Interviewer: How does a binder grip a surface where exposed hydrophobic side chains lie among serines and acidic groups? The target is a phosphopantetheine attachment site from Actinomycetes, possibly one domain of a larger protein.

Its sequence is: MGCEISVSDASNEVVEVVAREMGKILTAPPLGSSDDFFLCGGDSLRAVELISRITSRYQPVTSEGESALGSELLLAIFDEATPRGIAAIVERHIEARNH

The starting minibinder, 88 residues long, is: SPERARRIRRALRKILRDYGPELIRSGRLSGRSERKFREFMRTEEGREALEELRKLREVGKDPAFSERQKEALQKLIELAEEFAEAIQ

Here is the predicted structure of the unmutated complex.
Amino acid sequence: MGCEISVSDASNEVVEVVAREMGKILTAPPLGSSDDFFLCGGDSLRAVELISRITSRYQPVTSEGESALGSELLLAIFDEATPRGIAAIVERHIEARNH
Amino acid sequence: SPERARRIRRALRKILRDYGPELIRSGRLSGRSERKFREFMRTEEGREALEELRKLREVGKDPAFSERQKEALQKLIELAEEFAEAIQ
């Protein structure tokens, strides 16, 4: 009986982007939002490649010093590596920039 | 094995969480942090993580990461290798 109204269009879009990028790296269809990247065939090298692609899309590489997205994703990916989990971190960074 | 994979992932997360931010901020670990890292790398858990941690070296060549991230990761791997092999 839940009302799970997700009003954040960025939230849904980001989950879909991460799921697709995970699939690309694994040479597979997009992962489900709760599918674990490592259980689907990922490893540390692939995980870091994923972080690179996500960071490039949402936080340009040329930013100096103050970029936290790549660092936060690197710390978190080995805990919960699902599209939903990664997207939540990305959304926090997007929200913080928009204030 | 799934259990071994989970242990390795947990060990990697511990290494990155406990030592990554300090390396990014200051370029080095304090003496206390180095001692703790050395002690961890001597454990089975730390040694099991070393192979996966080494794979992260390839990211140091990726232009998508900041120079601070690349430098911190390279230093982290160098320290981990040094501490894991200082048993002799």
């Amino acid at each position: 009986m839940g009302c799970e109204i997700s009003v954040s269009d960025a939230s849904n879009e980001v989950v879909e982007v991460v799921a697709r990028e995970m699939g690309k790296i694994l040479t597979a269809p997009p992962l489900g939002s709760s599918d674990d990247f490592f259980l689907c065939g990922g490893d540390s090298l692939r995980a870091v490649e994923l972080i690179s692609r996500i960071t490039s899309r949402y936080q340009p590489v040329t930013s100096e010093g103050e970029s936290a997205l790549g660092s936060e994703l690197l710390l978190a990916i080995f805990d919960e590596a699902t599209p939903r989990g990664i997207a939540a971190i990305v959304e926090r960074h997007i929200e913080a920039r928009n204030h | 094995s799934p259990e071994r994979a989970r242990r390795i992932r947990r060990a990697l997360r511990k290494i990155l969480r406990d030592y990554g931010p300090e390396l990014i901020r200051s370029g080095r670990l304090s003496g206390r942090s180095e001692r703790k890292f050395r002690e961890f790398m001597r454990t089975e858990e730390g040694r099991e993580a070393l192979e996966e941690l080494r794979k992260l070296r390839e990211v140091g060549k990726d232009p998508a990461f900041s120079e601070r991230q690349k430098e911190a990761l390279q230093k982290l791997i160098e320290l981990a290798e040094e501490f894991a092999e200082a048993i002799q």

Designer: It has to bury nonpolar surface while leaving polar groups with partners or with water. All structures here are computed rather than measured, as is every verdict on whether a change helps binding, hurts it or leaves it alone. Each mutant is compared with the baseline, the best design so far.

Interviewer: What does the binder change F65V do?

Designer: It ranks far lower. F65, in a loop, rests against target V48, I51 and S52, and with valine no reliable binding pose emerges. The shorter side chain probably cannot fill the ring's space.

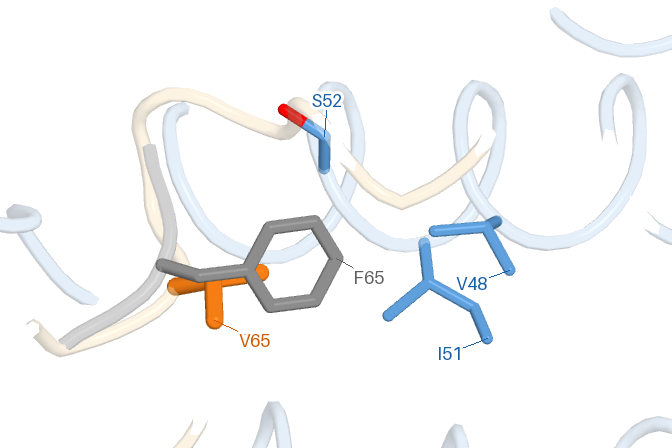
F65V overlaid on the baseline pose, with the old side chain gray, the new one orange, and target V48, I51 and S52 blue. Only one of the repeated predictions is pictured each time, with dashes for its possible hydrogen bonds; a bond that most other predictions lack is treated as absent in the text.

Interviewer: And V59K, A64L and F65L together?

Designer: The predicted effect is strongly negative. In the baseline, V59 in helix 3 touches target V48, and A64 touches target S52. The mutant cannot be placed confidently, and no single change can be blamed.

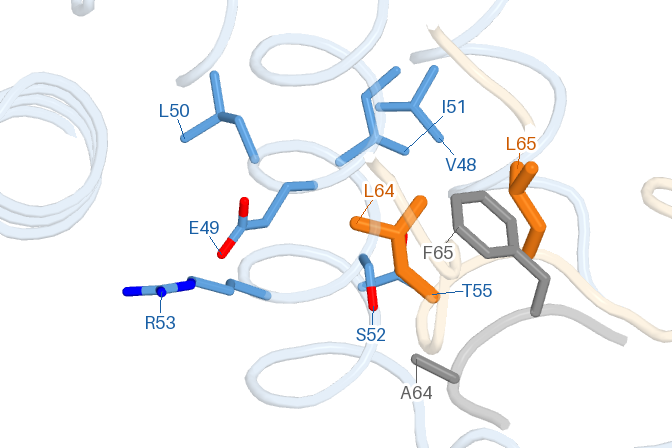
A64L and F65L overlaid on the baseline pose, near target V48, I51 and S52.

Interviewer: What about A64V with F65V?

Designer: It ranks lower, though less severely than F65V alone. Both loop positions originally meet target S52, but the new pose is too uncertain to explain the milder loss.

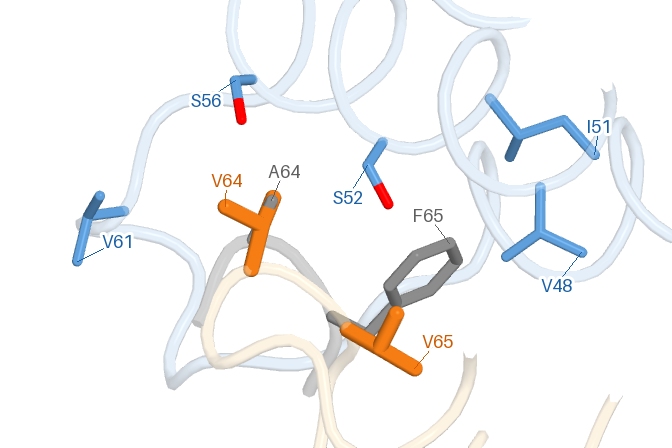
A64V and F65V beside target V48, I51 and S52.

Interviewer: How do R9L, E34Q and F65S fare?

Designer: Predicted affinity is much lower, with no dependable pose. Leucine cannot keep the salt bridge from R9 in helix 1 to target D36, and serine removes the loop's ring. E34 in helix 2 has no steady contact to lose.

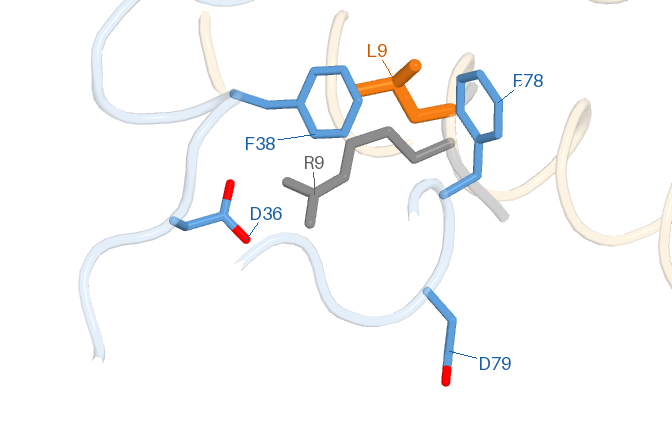
R9L near target D36, F38 and F78.

Interviewer: And R9L, L12A and F65S?

Designer: This mutant is predicted to bind far worse. L12 in helix 1 normally lies against target F78, so alanine plausibly removes further hydrophobic contact, although the placement is unresolved.

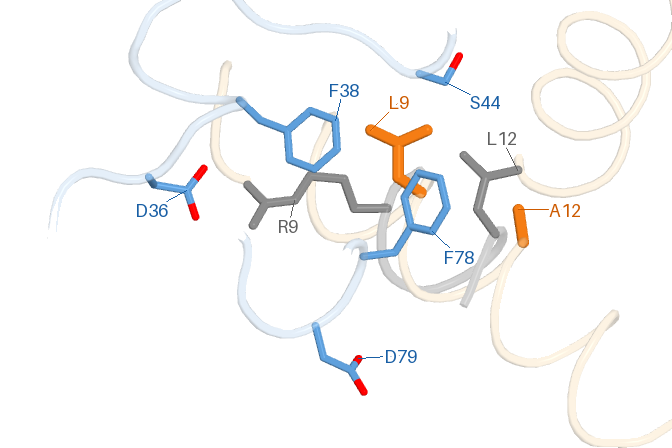
R9L and L12A near target D36, F38 and F78.

Interviewer: What happens with D62N and Q69E?

Designer: The pair ranks higher and becomes the baseline. In the loop, N62 keeps the hydrogen bond to target S52, while also touching target V48 and bonding to its backbone. E69 in helix 4 retains the bond to target S71, adds one to its backbone, and lies against target S67 and S71. Binder E52 loses some packing against target S44. Either change could account for the gain.

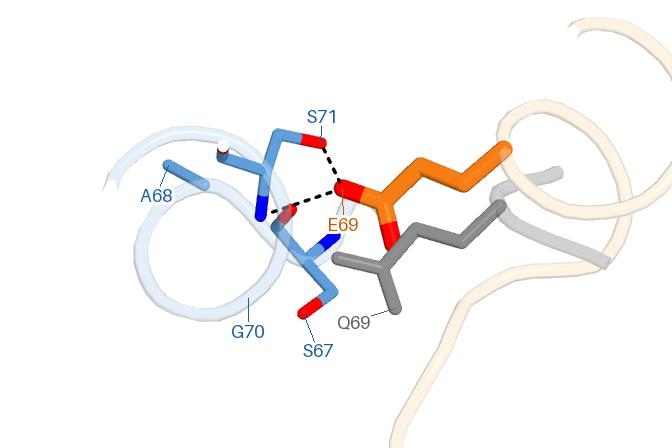
Q69E beside target S67 and S71.

Interviewer: And N62S?

Designer: Predicted affinity is much higher, so serine is carried forward. It keeps the hydrogen bond to target S52 but gives up target V48, which binder E58 now touches; binder A64 leaves target S52. A smaller polar residue may let the loop settle better, though the contacts hardly explain so large a gain.

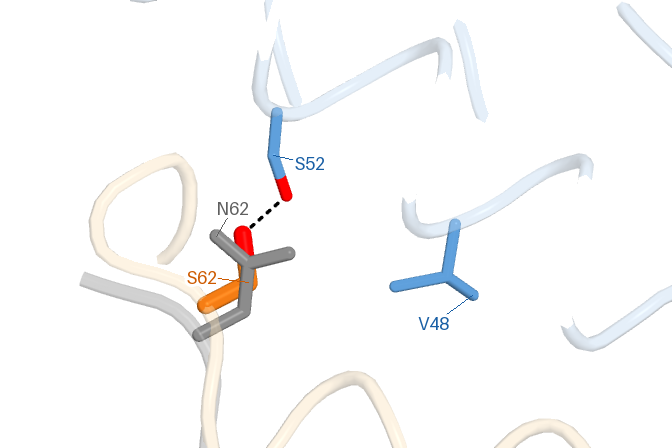
N62S beside target V48 and S52.

Interviewer: What does R42G do?

Designer: It is predicted to be tolerated, ranking about level, and is not kept. Neither residue at this helix 2 position makes steady contact with the target.

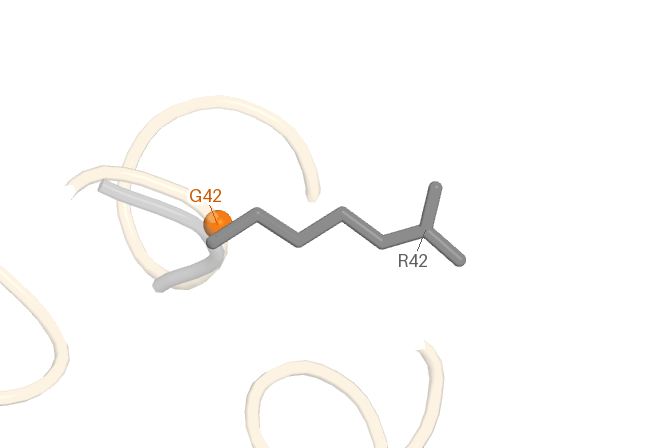
R42G, with no target residue close enough to draw.

Interviewer: How about R9Y?

Designer: Predicted binding is essentially unchanged, so R9 stays. Tyrosine loses the salt bridge to target D36, keeps contact with target F38 and adds target F78. Aromatic packing may offset the missing charge pair.

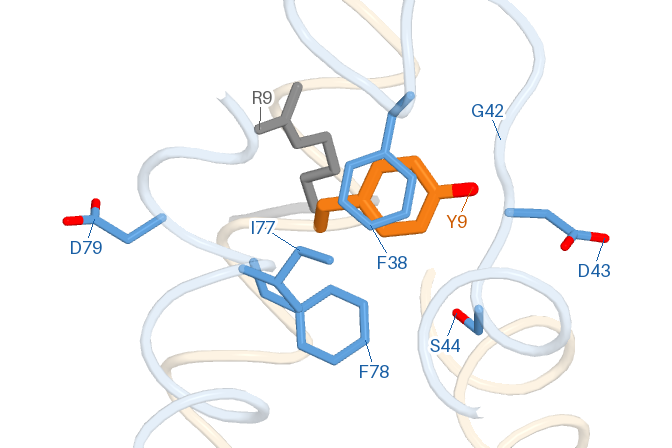
R9Y near target F38 and F78.

Interviewer: And R17I?

Designer: The predicted effect is neutral, and the baseline stands. R17 in helix 1 only grazes target L75, whereas isoleucine and neighbouring L16 both settle against it. That extra contact brings no evident benefit.

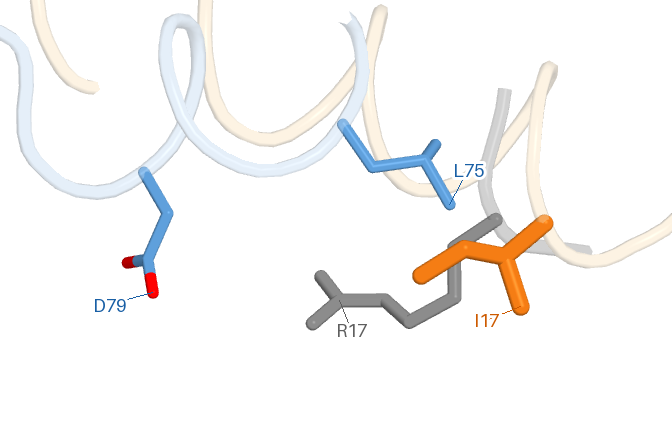
R17I near target L75 and D79.

Interviewer: What of K55E, S62D and F65S?

Designer: They are predicted to be highly damaging, leaving no trustworthy pose. K55 in helix 3 pairs with target D43, which glutamate would probably repel. The mutant also gives up S62 and the ring that now sits against target I51, G70, S71 and L74.

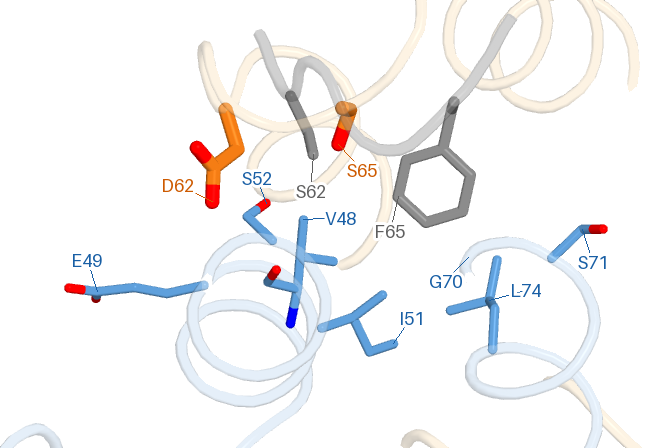
F65S and S62D overlaid on the baseline pose, near target I51, S52 and L74.

Interviewer: And R9W, R13N and K55D?

Designer: The mutant ranks far lower. Salt bridges to target D36, D79 and D43 all disappear. Instead, W9 meets target F38, D43 and F78; N13 bonds to the backbone of target L75 and touches target F78; and D55 rests on target L45. Stripping positive charge opposite an acidic surface is a likely cause.

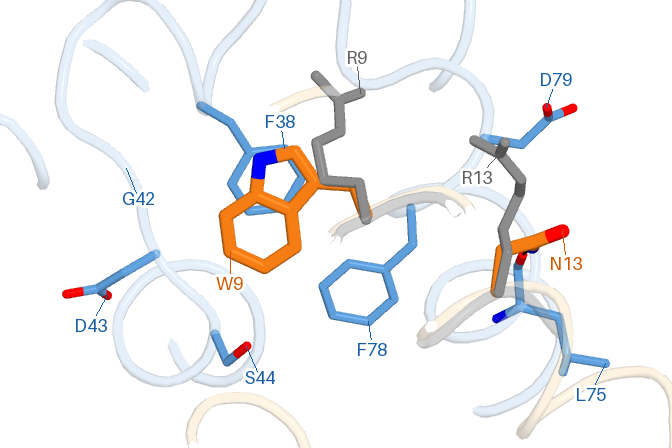
R9W and R13N near target F38, L75, F78 and D79.

Interviewer: How do R9F, E52H and E69K compare?

Designer: They are predicted to bind much worse. In the baseline these positions hold target D36, S44 and S71 through polar bonds. Without a credible new pose, their separate effects are unknown.

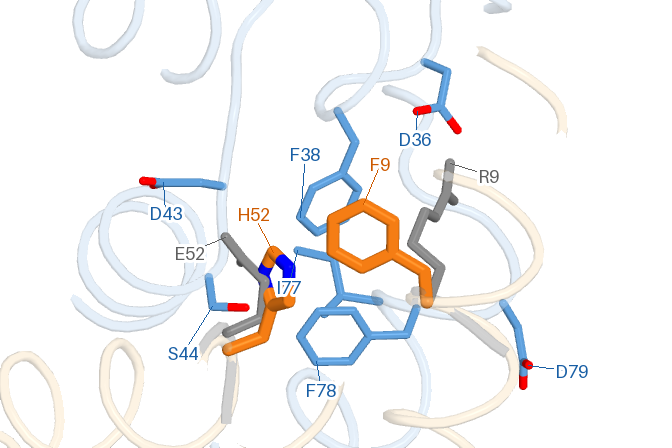
R9F and E52H overlaid on the baseline pose, near target D36, F38 and S44.

Interviewer: What about E52N alone?

Designer: Its predicted effect is sharply negative. Despite lying near acidic target D43, E52 in helix 3 hydrogen-bonds to target S44 through both side-chain and backbone atoms. Asparagine keeps only side-chain bonding, and the bridge from K55 to target D43 goes too. Glutamate seems to position the helix, and new packing by A64 and E69 does not compensate.

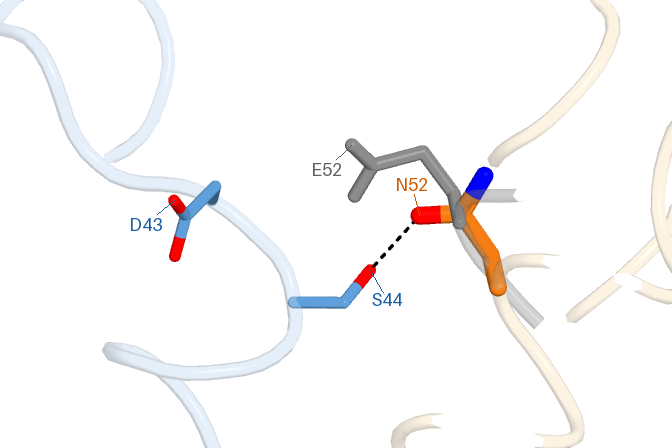
E52N beside target D43 and S44.

Interviewer: And V59F?

Designer: Predicted affinity is far lower. Phenylalanine reaches target L74 instead of target V48, while binder E52, K55 and E58 each lose contact of some kind. The bulky ring probably displaces helix 3.

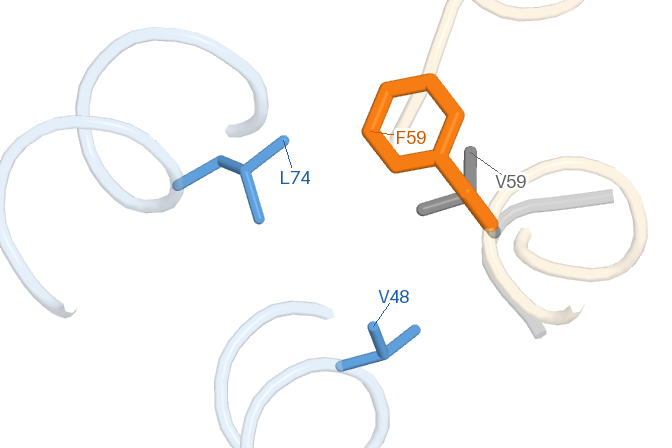
V59F with target V48 and L74.

Interviewer: What comes of R17I, F65L and S66T?

Designer: The mutant ranks much lower and has no convincing pose. R17I is neutral alone, and loop residue S66 only brushes target E66, so suspicion falls on losing F65, though that change is not isolated.

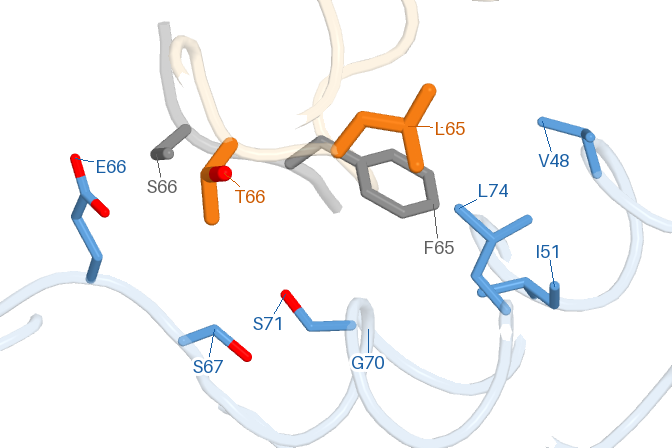
F65L and S66T near target I51, E66 and L74.

Interviewer: And A64L by itself?

Designer: It is predicted to be very damaging. Alanine fits against target T55, whereas leucine moves to target S52 and S56. F65 loses target L74, and helix 3 loses contacts with target S44 and V48, suggesting that the added bulk shifts the binder.

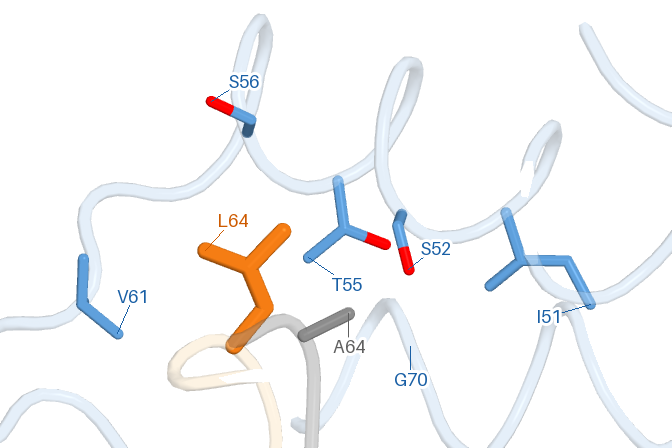
A64L near target S52, T55 and S56.

Interviewer: How about R13W, L56Y and A64L?

Designer: Predicted binding is far worse, and the pose is uncertain. R13 normally pairs with target D79, and L56 in helix 3 touches target S44 and F78. Larger residues may crowd the interface, but A64L alone could explain the drop.

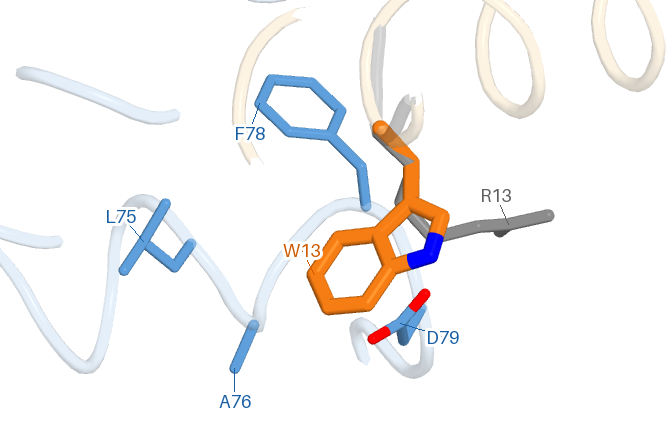
R13W overlaid on the baseline pose, near target L75, F78 and D79.

Interviewer: And I24V, T43S and E78D?

Designer: This mutant ranks higher and becomes the baseline. The positions lie in helix 1, a loop and helix 4, and none steadily touches the target before or after. The contacts do not explain the gain.

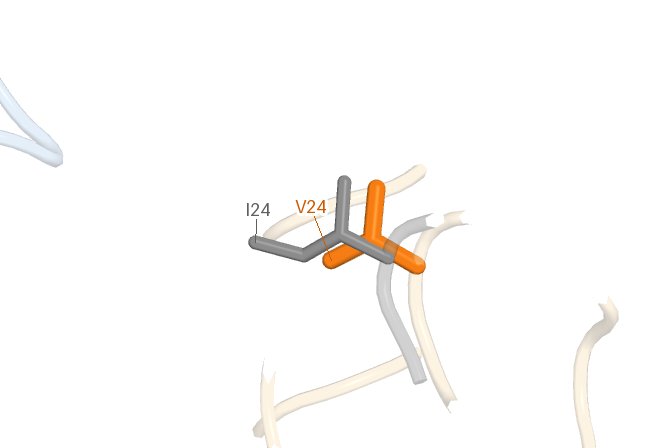
I24V, with no target residue close enough to draw.

Interviewer: Which design is best overall?

Designer: That one, which carries I24V, T43S, D62S, Q69E and E78D. It ranks far higher than the start, with a confidently predicted interface.

Its sequence is: SPERARRIRRALRKILRDYGPELVRSGRLSGRSERKFREFMRSEEGREALEELRKLREVGKSPAFSEREKEALQKLIDLAEEFAEAIQ

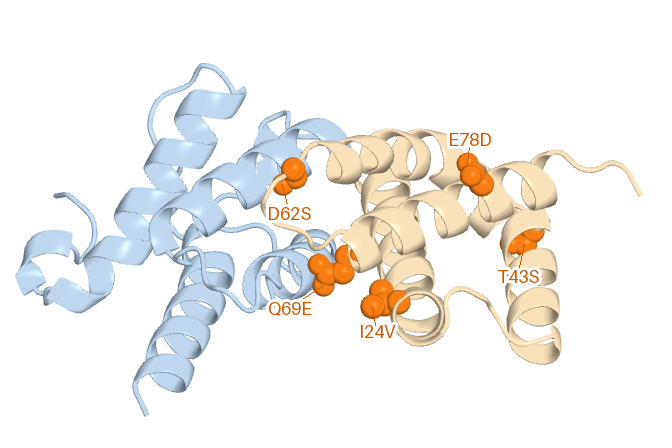
The final complex, with the target pale blue, the binder pale orange, and side chains that differ from the start as orange spheres.

Interviewer: So what does this target want from a binder?

Designer: The predictions favor a hydrophobic centre with closely fitted side chains: F65 against target I51 and L74, compact V59 on target V48, and L12, L16 and L56 around target F78. In the loop, they prefer small residues, with S62 bonding to target S52 and A64 against target T55.

Around that centre, they favor glutamate at binder position 52 for target S44, and positive R13 and K55 facing target D79 and D43. E69 suits target S71, though support for R13, K55 and E69 comes only from combined changes. Binder position 9 accepts arginine or tyrosine. The things to avoid, by these predictions, are shrinking F65, adding bulk at binder positions 59 or 64, replacing E52, and removing several positive charges at once.